# Substitutions in a minibinder against a Shimazuella DUF4286 family protein

The target, a DUF4286 family protein from Shimazuella: MYIITLILELTPETDYKQIIEFYEKKIALPSLKIPAIERINCVQLISTPYNDYDTRPLRNLFYQIQISFTSEEAVEEALQMPETMGLIQRFIIFSKCKFHFFVGHEHTFYKEQPE

The starting minibinder: NKKESEIRFLKIKIEGAEAIIELLRAMIKRRSSSNKKSKKKLEKVIEKFEEMKDELEKELRKVKKQ

Structure prediction before any mutation:
């Protein structure tokens, strides 16, 4: 799977509960109607053991979004749809947090199931 | 104050638009040089976000002059 990961960082302007609710209800759910998107996985980041001065920026990361596509070409197909552009722009306008994007490949390992 | 908060908010929005533009440029850079049609399609998407960024920058300059 081709994965786009978005990690959200707090700013003084951030209402993290409002942004999470808006994303899930108004962005993630409508995005699942886009054929090229296989799934969306969201993780609320609630703590980190790193509290020293050099790790302070990491403490402000509060939410992770992983959007799964079958291929890089599927991302392009999604981006050609007006619905996709609208959703991205609406989230940028609404959110008061910093965005960190990563592109990667998913490797999944499953527990062996006894029969 | 309210003006300073509005300036910070606009800067955050501009950074958001820039982040998606940078992601799209990285996608173009990773593509085979032989797929010119795909690159042009992604460049058109980038243009839309550049327009968004330009409008936000105009608003930022306007707020700073108040």
């Amino acid at each position: 799977m081709y994965i786009i990961t978005l990690i959200l960082e707090l700013t003084p302007e951030t209402d993290y509960k409002q942004i999470i609710e808006f994303y899930e209800k108004k962005i993630a759910l409508p995005s699942l109607k886009i054929p090229a998107i296989e799934r969306i996985n969201c993780v609320q980041l609630i703590s980190t053991p790193y509290n020293d001065y050099d790790t302070r920026p990491l403490r402000n990361l509060f939410y992770q979004i992983q959007i799964s596509f079958t291929s890089e070409e599927a991302v392009e197909e999604a981006l050609q749809m007006p619905e996709t552009m609208g959703l991205i722009q609406r989230f940028i306008i609404f959110s008061k947090c910093k965005f960190h994007f990563f592109v990667g490949h998913e490797h999944t390992f499953y527990k062996e199931q006894p029969e | 104050n309210k003006k300073e908060s509005e300036i910070r908010f606009l800067k955050i929005k501009i950074e958001g638009a820039e982040a998606i533009i940078e992601l799209l440029r990285a996608m173009i850079k990773r593509r085979s040089s032989s797929n010119k049609k795909s690159k042009k399609k992604l460049e058109k998407v980038i243009e839309k976000f550049e327009e968004m960024k330009d409008e936000l920058e105009k608003e930022l300059r306007k707020v700073k002059k108040q």

All structures and binding effects described here were predicted by computation, and none was measured.

1. Grafting K13M and M27R onto the starting design greatly loosened its predicted grip on the target. In the binder's first helix, Lys13 had rested against target Ile93, and Met27 against target Val75. The mutant could not be placed reliably on the target, so its contacts were unknown. A charged arginine may have suited the nonpolar valine poorly, but either substitution could have been responsible. Both were dropped.

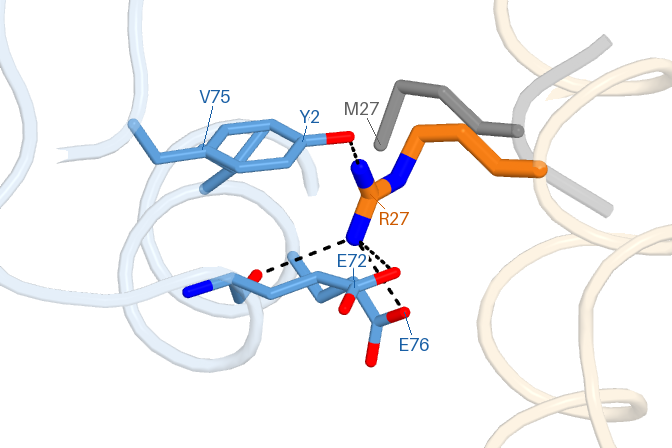
M27R near target Tyr2, Glu72, Val75 and Glu76, with the old side chain gray, the new one orange and the target's residues blue. Dashes in these pictures mark polar contacts in a single prediction; the text goes by what most predictions agree on, which may be fewer bonds.

2. Once G16A and K41R were made, the binder was predicted to hold the target about as tightly as the starting design did. In the first helix, Ala16 met target Ile92 and Phe99, which glycine had only grazed. In the second, Arg41 kept lysine's contact with target Gln80 and added a salt bridge to Glu76. Binder Ile12, however, shifted from target Thr11, Lys96 and Cys97 to Lys98, perhaps offsetting those gains. Neither substitution was kept.

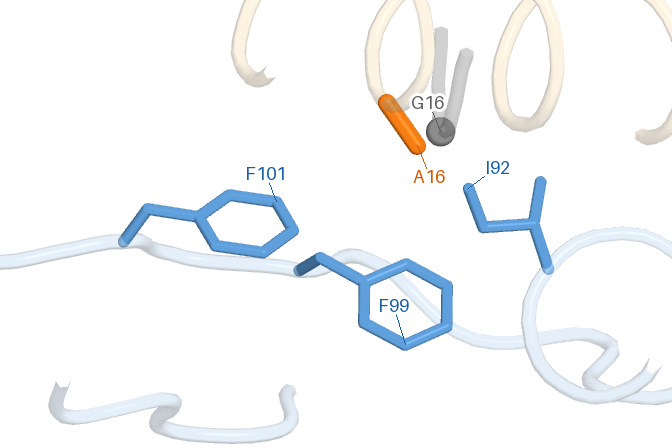
G16A beside target Ile92, Phe99 and Phe101.

3. With I20V, predicted binding went up relative to the starting design. Ile20, in the binder's first helix, had touched target Ile88 and Phe101, whereas valine, one carbon smaller, touched only Phe101. It may have let the helix settle more comfortably, though the contacts alone did not explain the gain. This mutant became the best design so far.

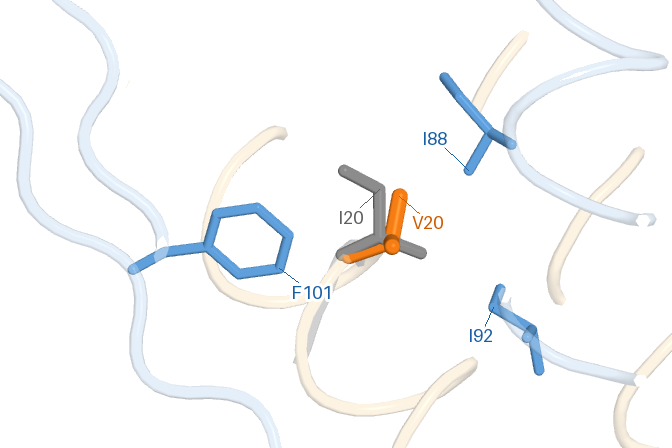
I20V with target Ile88, Ile92 and Phe101.

4. Adding V20F and L23F to the best design so far left its modelled grip essentially unchanged. Both first-helix positions stayed against target Phe101. Binder Phe20 also reached target Leu79 and Ile88, while binder Phe23 kept target Ile4 and added Phe102 and Val103. Elsewhere, binder Met27 lost target Val75. This nonpolar surface apparently had room for the two rings but did not reward them, and they were not retained.

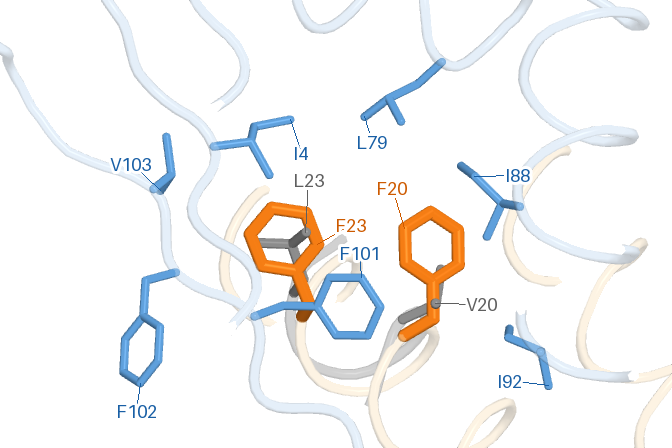
V20F and L23F among target Ile4, Leu79, Ile88, Phe101, Phe102 and Val103.

5. Once L56K was made, the binder was expected to grip far more loosely than the best design so far. Neither leucine nor lysine at this second-helix position touched the target consistently, so direct contacts offered no explanation. Leucine may have helped hold the binder's two helices together, a job that a charged side chain does poorly. Leu56 stayed.

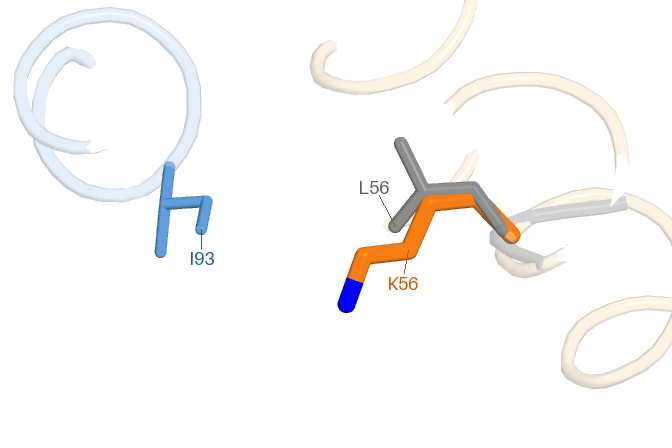
L56K shown with target Ile93.

6. For L23K, computed binding fell far below that of the best design so far. Binder Leu23 had lain against target Ile4 and Phe101, and lysine kept only Phe101. Nearby, binder Ala19 lost its own contact with that ring. The likely cost was pulling a charge out of water onto a hydrophobic patch with nothing to neutralize it. The substitution was discarded.

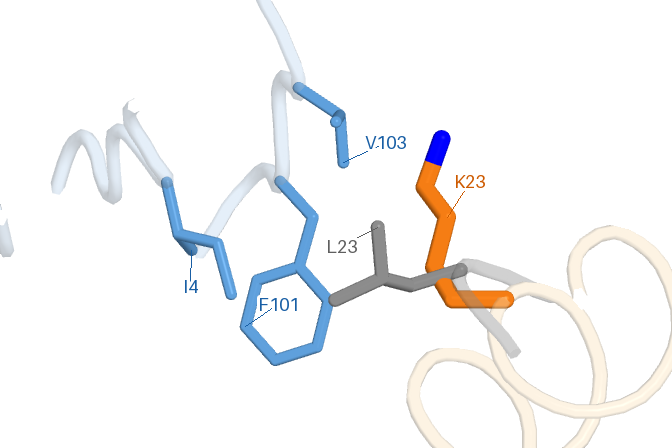
L23K near target Ile4, Phe101 and Val103.

7. Grafting I12H onto the best design so far weakened its predicted hold. Ile12, in the binder's first helix, had nestled among target loop residues Thr11, Glu13, Lys96 and Cys97. Histidine gained a hydrogen bond to Glu13 but lost Cys97. Because such a bond competes with water, it may not have made up for the fit of the branched side chain. The binder kept Ile12.

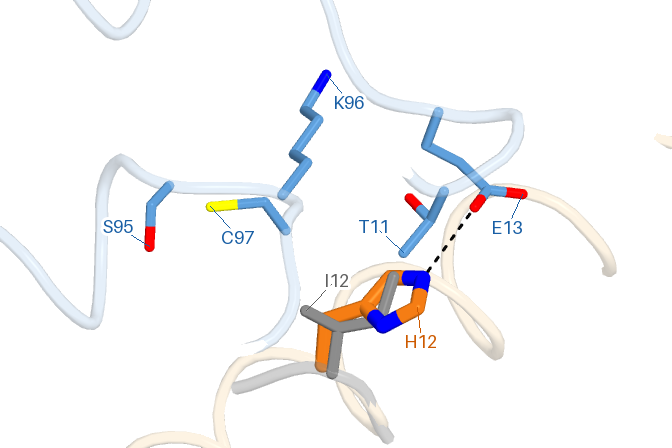
I12H among target Thr11, Glu13, Lys96 and Cys97.

8. With K41M in place, the modelled grip was about as tight as that of the best design so far. Binder Lys41 had leaned on target Gln80, and methionine touched both Gln80 and Glu76. A positive charge therefore seemed unnecessary here, even with an acidic target residue close by. The substitution was not carried forward.

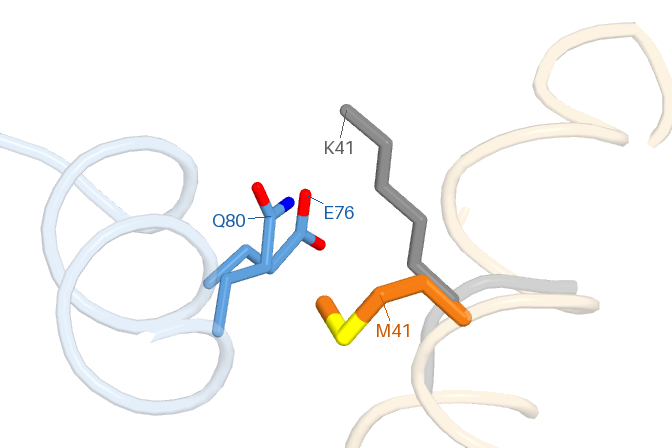
K41M beside target Glu76 and Gln80.

9. With L24Y and M27L, predicted binding rose above that of the best design so far. In the binder's first helix, Leu24 had only brushed target Leu79, whereas Tyr24 lay against it and hydrogen-bonded to its backbone. Binder Leu27 preserved methionine's contact with target Val75 and added Val103. Tyrosine's ring and hydroxyl, and leucine's branched nonpolar tip, plausibly suited these surfaces, but their contributions could not be separated. Both were carried forward alongside I20V.

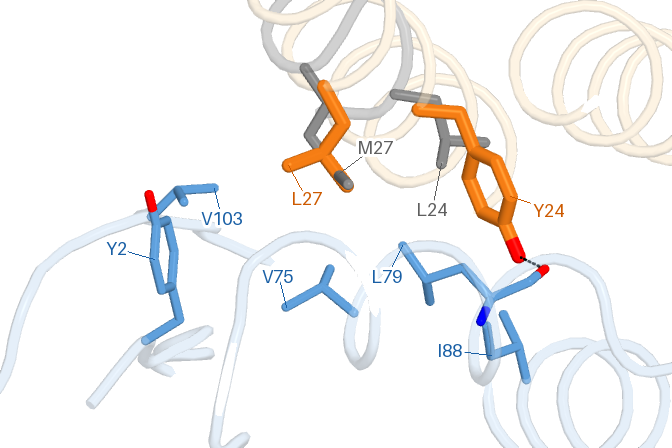
L24Y and M27L with target Val75, Leu79, Ile88 and Val103.

10. Introducing S38T into the best design so far made little difference to its computed grip. Ser38, in the loop between the binder's helices, had hydrogen-bonded to target Glu76. Threonine touched the same residue without that bond, suggesting that the bond was worth little or that the new packing compensated for it. Serine remained.

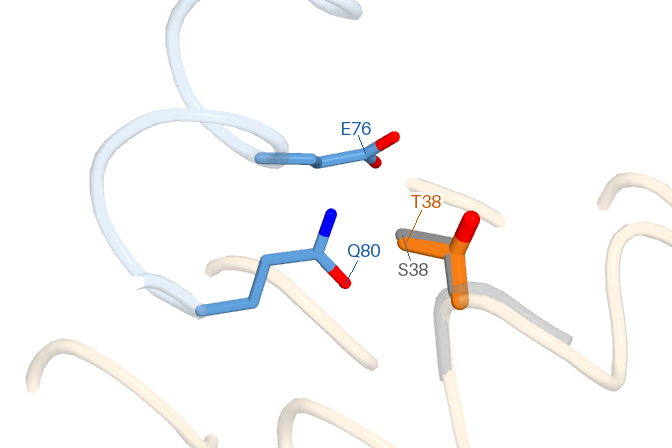
S38T near target Glu76 and Gln80.

11. Once R31K and M52F were made, the binder was predicted to hold on about as well as the best design so far. In the binder's loop, Arg31 had formed salt bridges with target Glu72, Glu73 and Glu76, and lysine kept those to Glu72 and Glu76. In the second helix, Phe52 covered target Gln89, Ile92 and Ile93, just as methionine had. Each substitution conserved its position's character, positive or nonpolar, which may explain the tie. Neither was adopted.

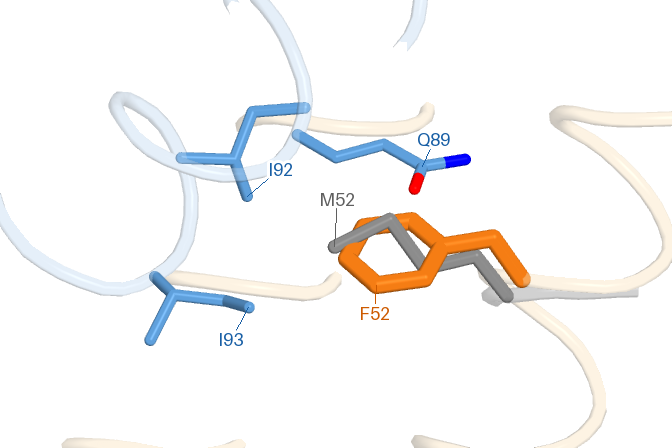
M52F beside target Gln89, Ile92 and Ile93.

12. For F9E and K41P, computed binding went up over the best design so far. In the binder's first helix, Phe9 had simply rested on target Lys96. Glutamate formed a salt bridge with it, though at the price of approaching the like charge of target Glu13. Binder Pro41 kept the contact with target Gln80, near the start of the second helix, where proline is often tolerated. The binder's loop also changed partners: Ser32 and Asn35 gained hydrogen bonds to target Glu72 and Glu76, respectively, while binder Arg30 and Ser38 lost their bonds to those residues. Either substitution could have driven the gain, and both were kept.

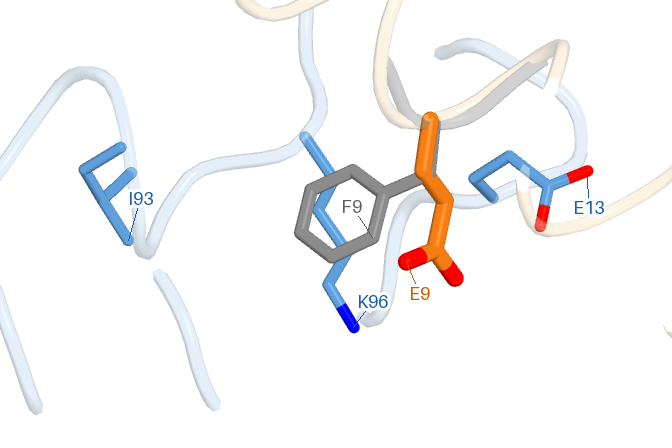
F9E with target Glu13, Ile93 and Lys96.

13. Grafting V45Y onto the best design so far loosened its predicted grip. Val45, in the binder's second helix, had contacted target Gln80 and Met85. Tyrosine kept both, reached Met81 and hydrogen-bonded to the Gln80 backbone, but binder Ser32 lost its hydrogen bonds to target Glu72. The large ring may have won local contacts by nudging the loop out of place. The binder retained Val45.

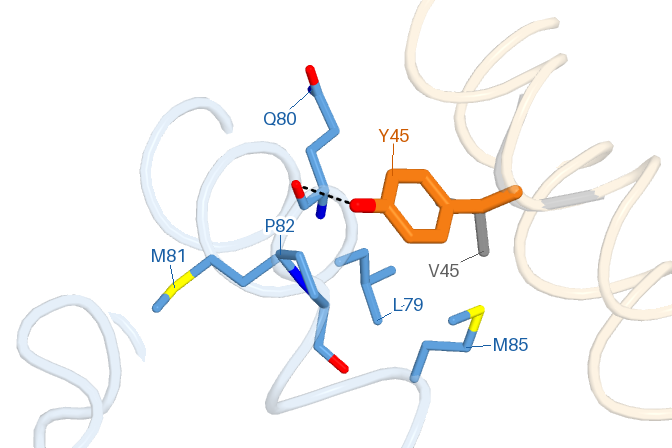
V45Y among target Leu79, Gln80, Met81, Pro82 and Met85.

14. After I12Y and G16L were made, the modelled grip was looser than that of the best design so far. Binder Tyr12 hydrogen-bonded to target Glu13 and reached Lys98, but gave up isoleucine's contacts with Lys96 and Cys97. Binder Leu16 pressed on target Ile92, Phe99 and Phe101, where glycine had contributed little contact. Meanwhile, binder Glu9 lost its salt bridge and binder Val20 lost target Phe101. Extra bulk at either position may have displaced these neighbors, and the pair was dropped.

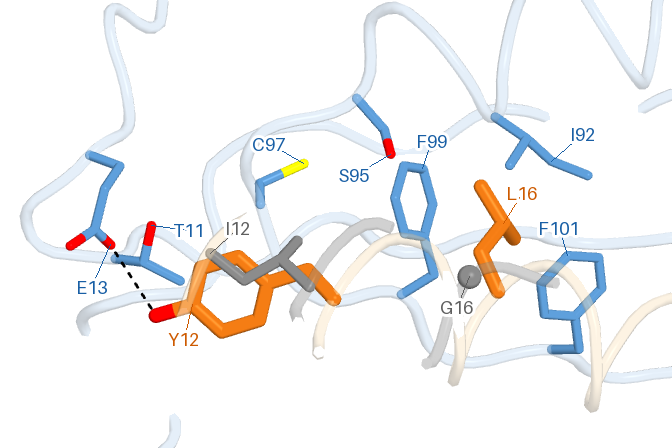
I12Y and G16L near target Thr11, Glu13, Ile92, Cys97, Phe99 and Phe101.

15. With E9D and Y24R, predicted binding dropped steeply from the best design so far. Binder Asp9, shorter than glutamate, still touched target Lys96 but formed no salt bridge. Binder Arg24 stayed against target Leu79 without tyrosine's hydrogen bond to the backbone, and binder Leu27 lost target Val75. Any of these losses could have mattered, and new contacts between binder Arg31 and target Glu72 evidently did not compensate. Both substitutions were discarded.

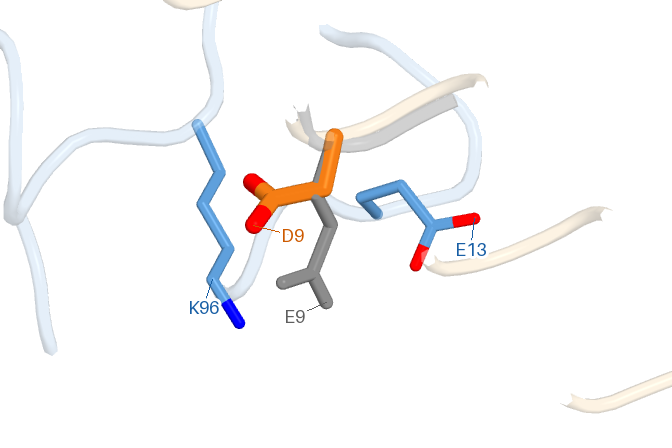
E9D beside target Glu13 and Lys96.

16. Adding I12T and A19S to the best design so far left its expected grip about the same. Binder Thr12 kept target Lys96 and Cys97 but let go of Thr11 and Glu13. Further along the first helix, Ser19 kept alanine's contact with target Phe101 and added a hydrogen bond to the Phe99 backbone. Binder Glu9 also no longer sat close to the charge of target Glu13. Gains and losses may have cancelled, and neither substitution was kept.

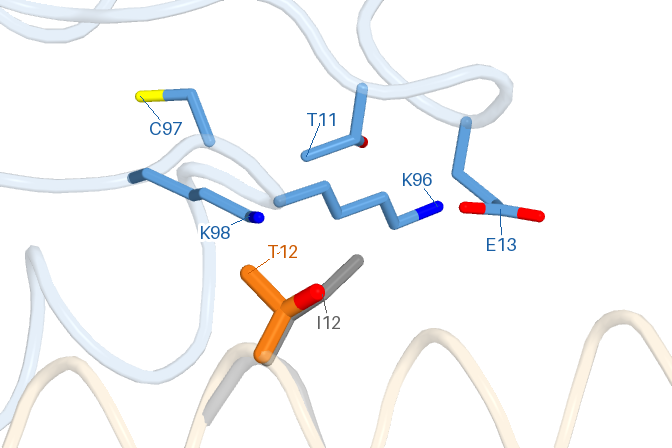
I12T among target Thr11, Glu13, Lys96, Cys97 and Lys98.

The best design overall was mutant 12, carrying F9E, I20V, L24Y, M27L and K41P. It was predicted to bind far better than the starting design, and its interface was modelled with confidence.

Its sequence: NKKESEIRELKIKIEGAEAVIELYRALIKRRSSSNKKSKKPLEKVIEKFEEMKDELEKELRKVKKQ

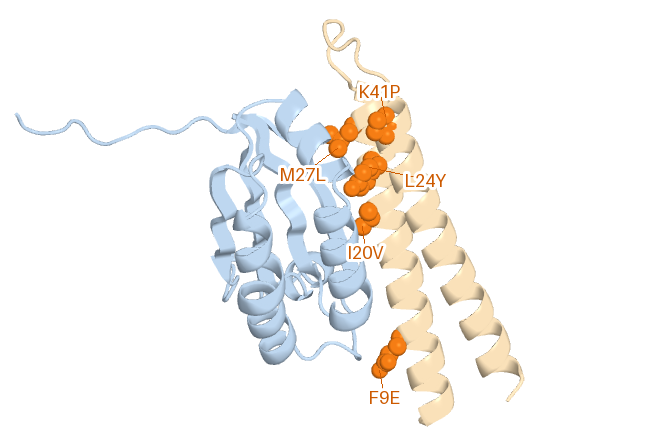
The whole final complex, with the target pale blue, the binder pale orange and the side chains that differ from the start as orange spheres.

The predictions favored a binder with a nonpolar center. Ala19, Val20, Leu23 and Leu27 of its first helix covered target Ile4, Val75, Ile88, Phe101 and Val103, while Val45, Phe49 and Met52 of its second covered target Met85, Ile88, Gln89, Ile92 and Ile93. Valine was preferred to isoleucine at binder position 20, and phenylalanines at 20, 23 and 52 brought no gain in the combinations tried.

Around that center, the favored design had polar groups long enough to reach their partners: binder Glu9 for target Lys96, and binder Tyr24 for the backbone of target Leu79, although neither was tested alone. Its loop offered Arg31, Ser32 and Asn35 to the target's acidic Glu72 and Glu76. Binder position 12 appeared to suit a compact, branched side chain, whereas position 41 accepted varied chemistry.

The predictions argued against lysine in place of binder Leu23 or Leu56, histidine at 12 and tyrosine at 45, as well as the pairs K13M with M27R, I12Y with G16L, and E9D with Y24R. Overall, they favored modestly sized hydrophobic side chains at the center, with polar partners around it, over bulk that added contacts at its neighbors' expense.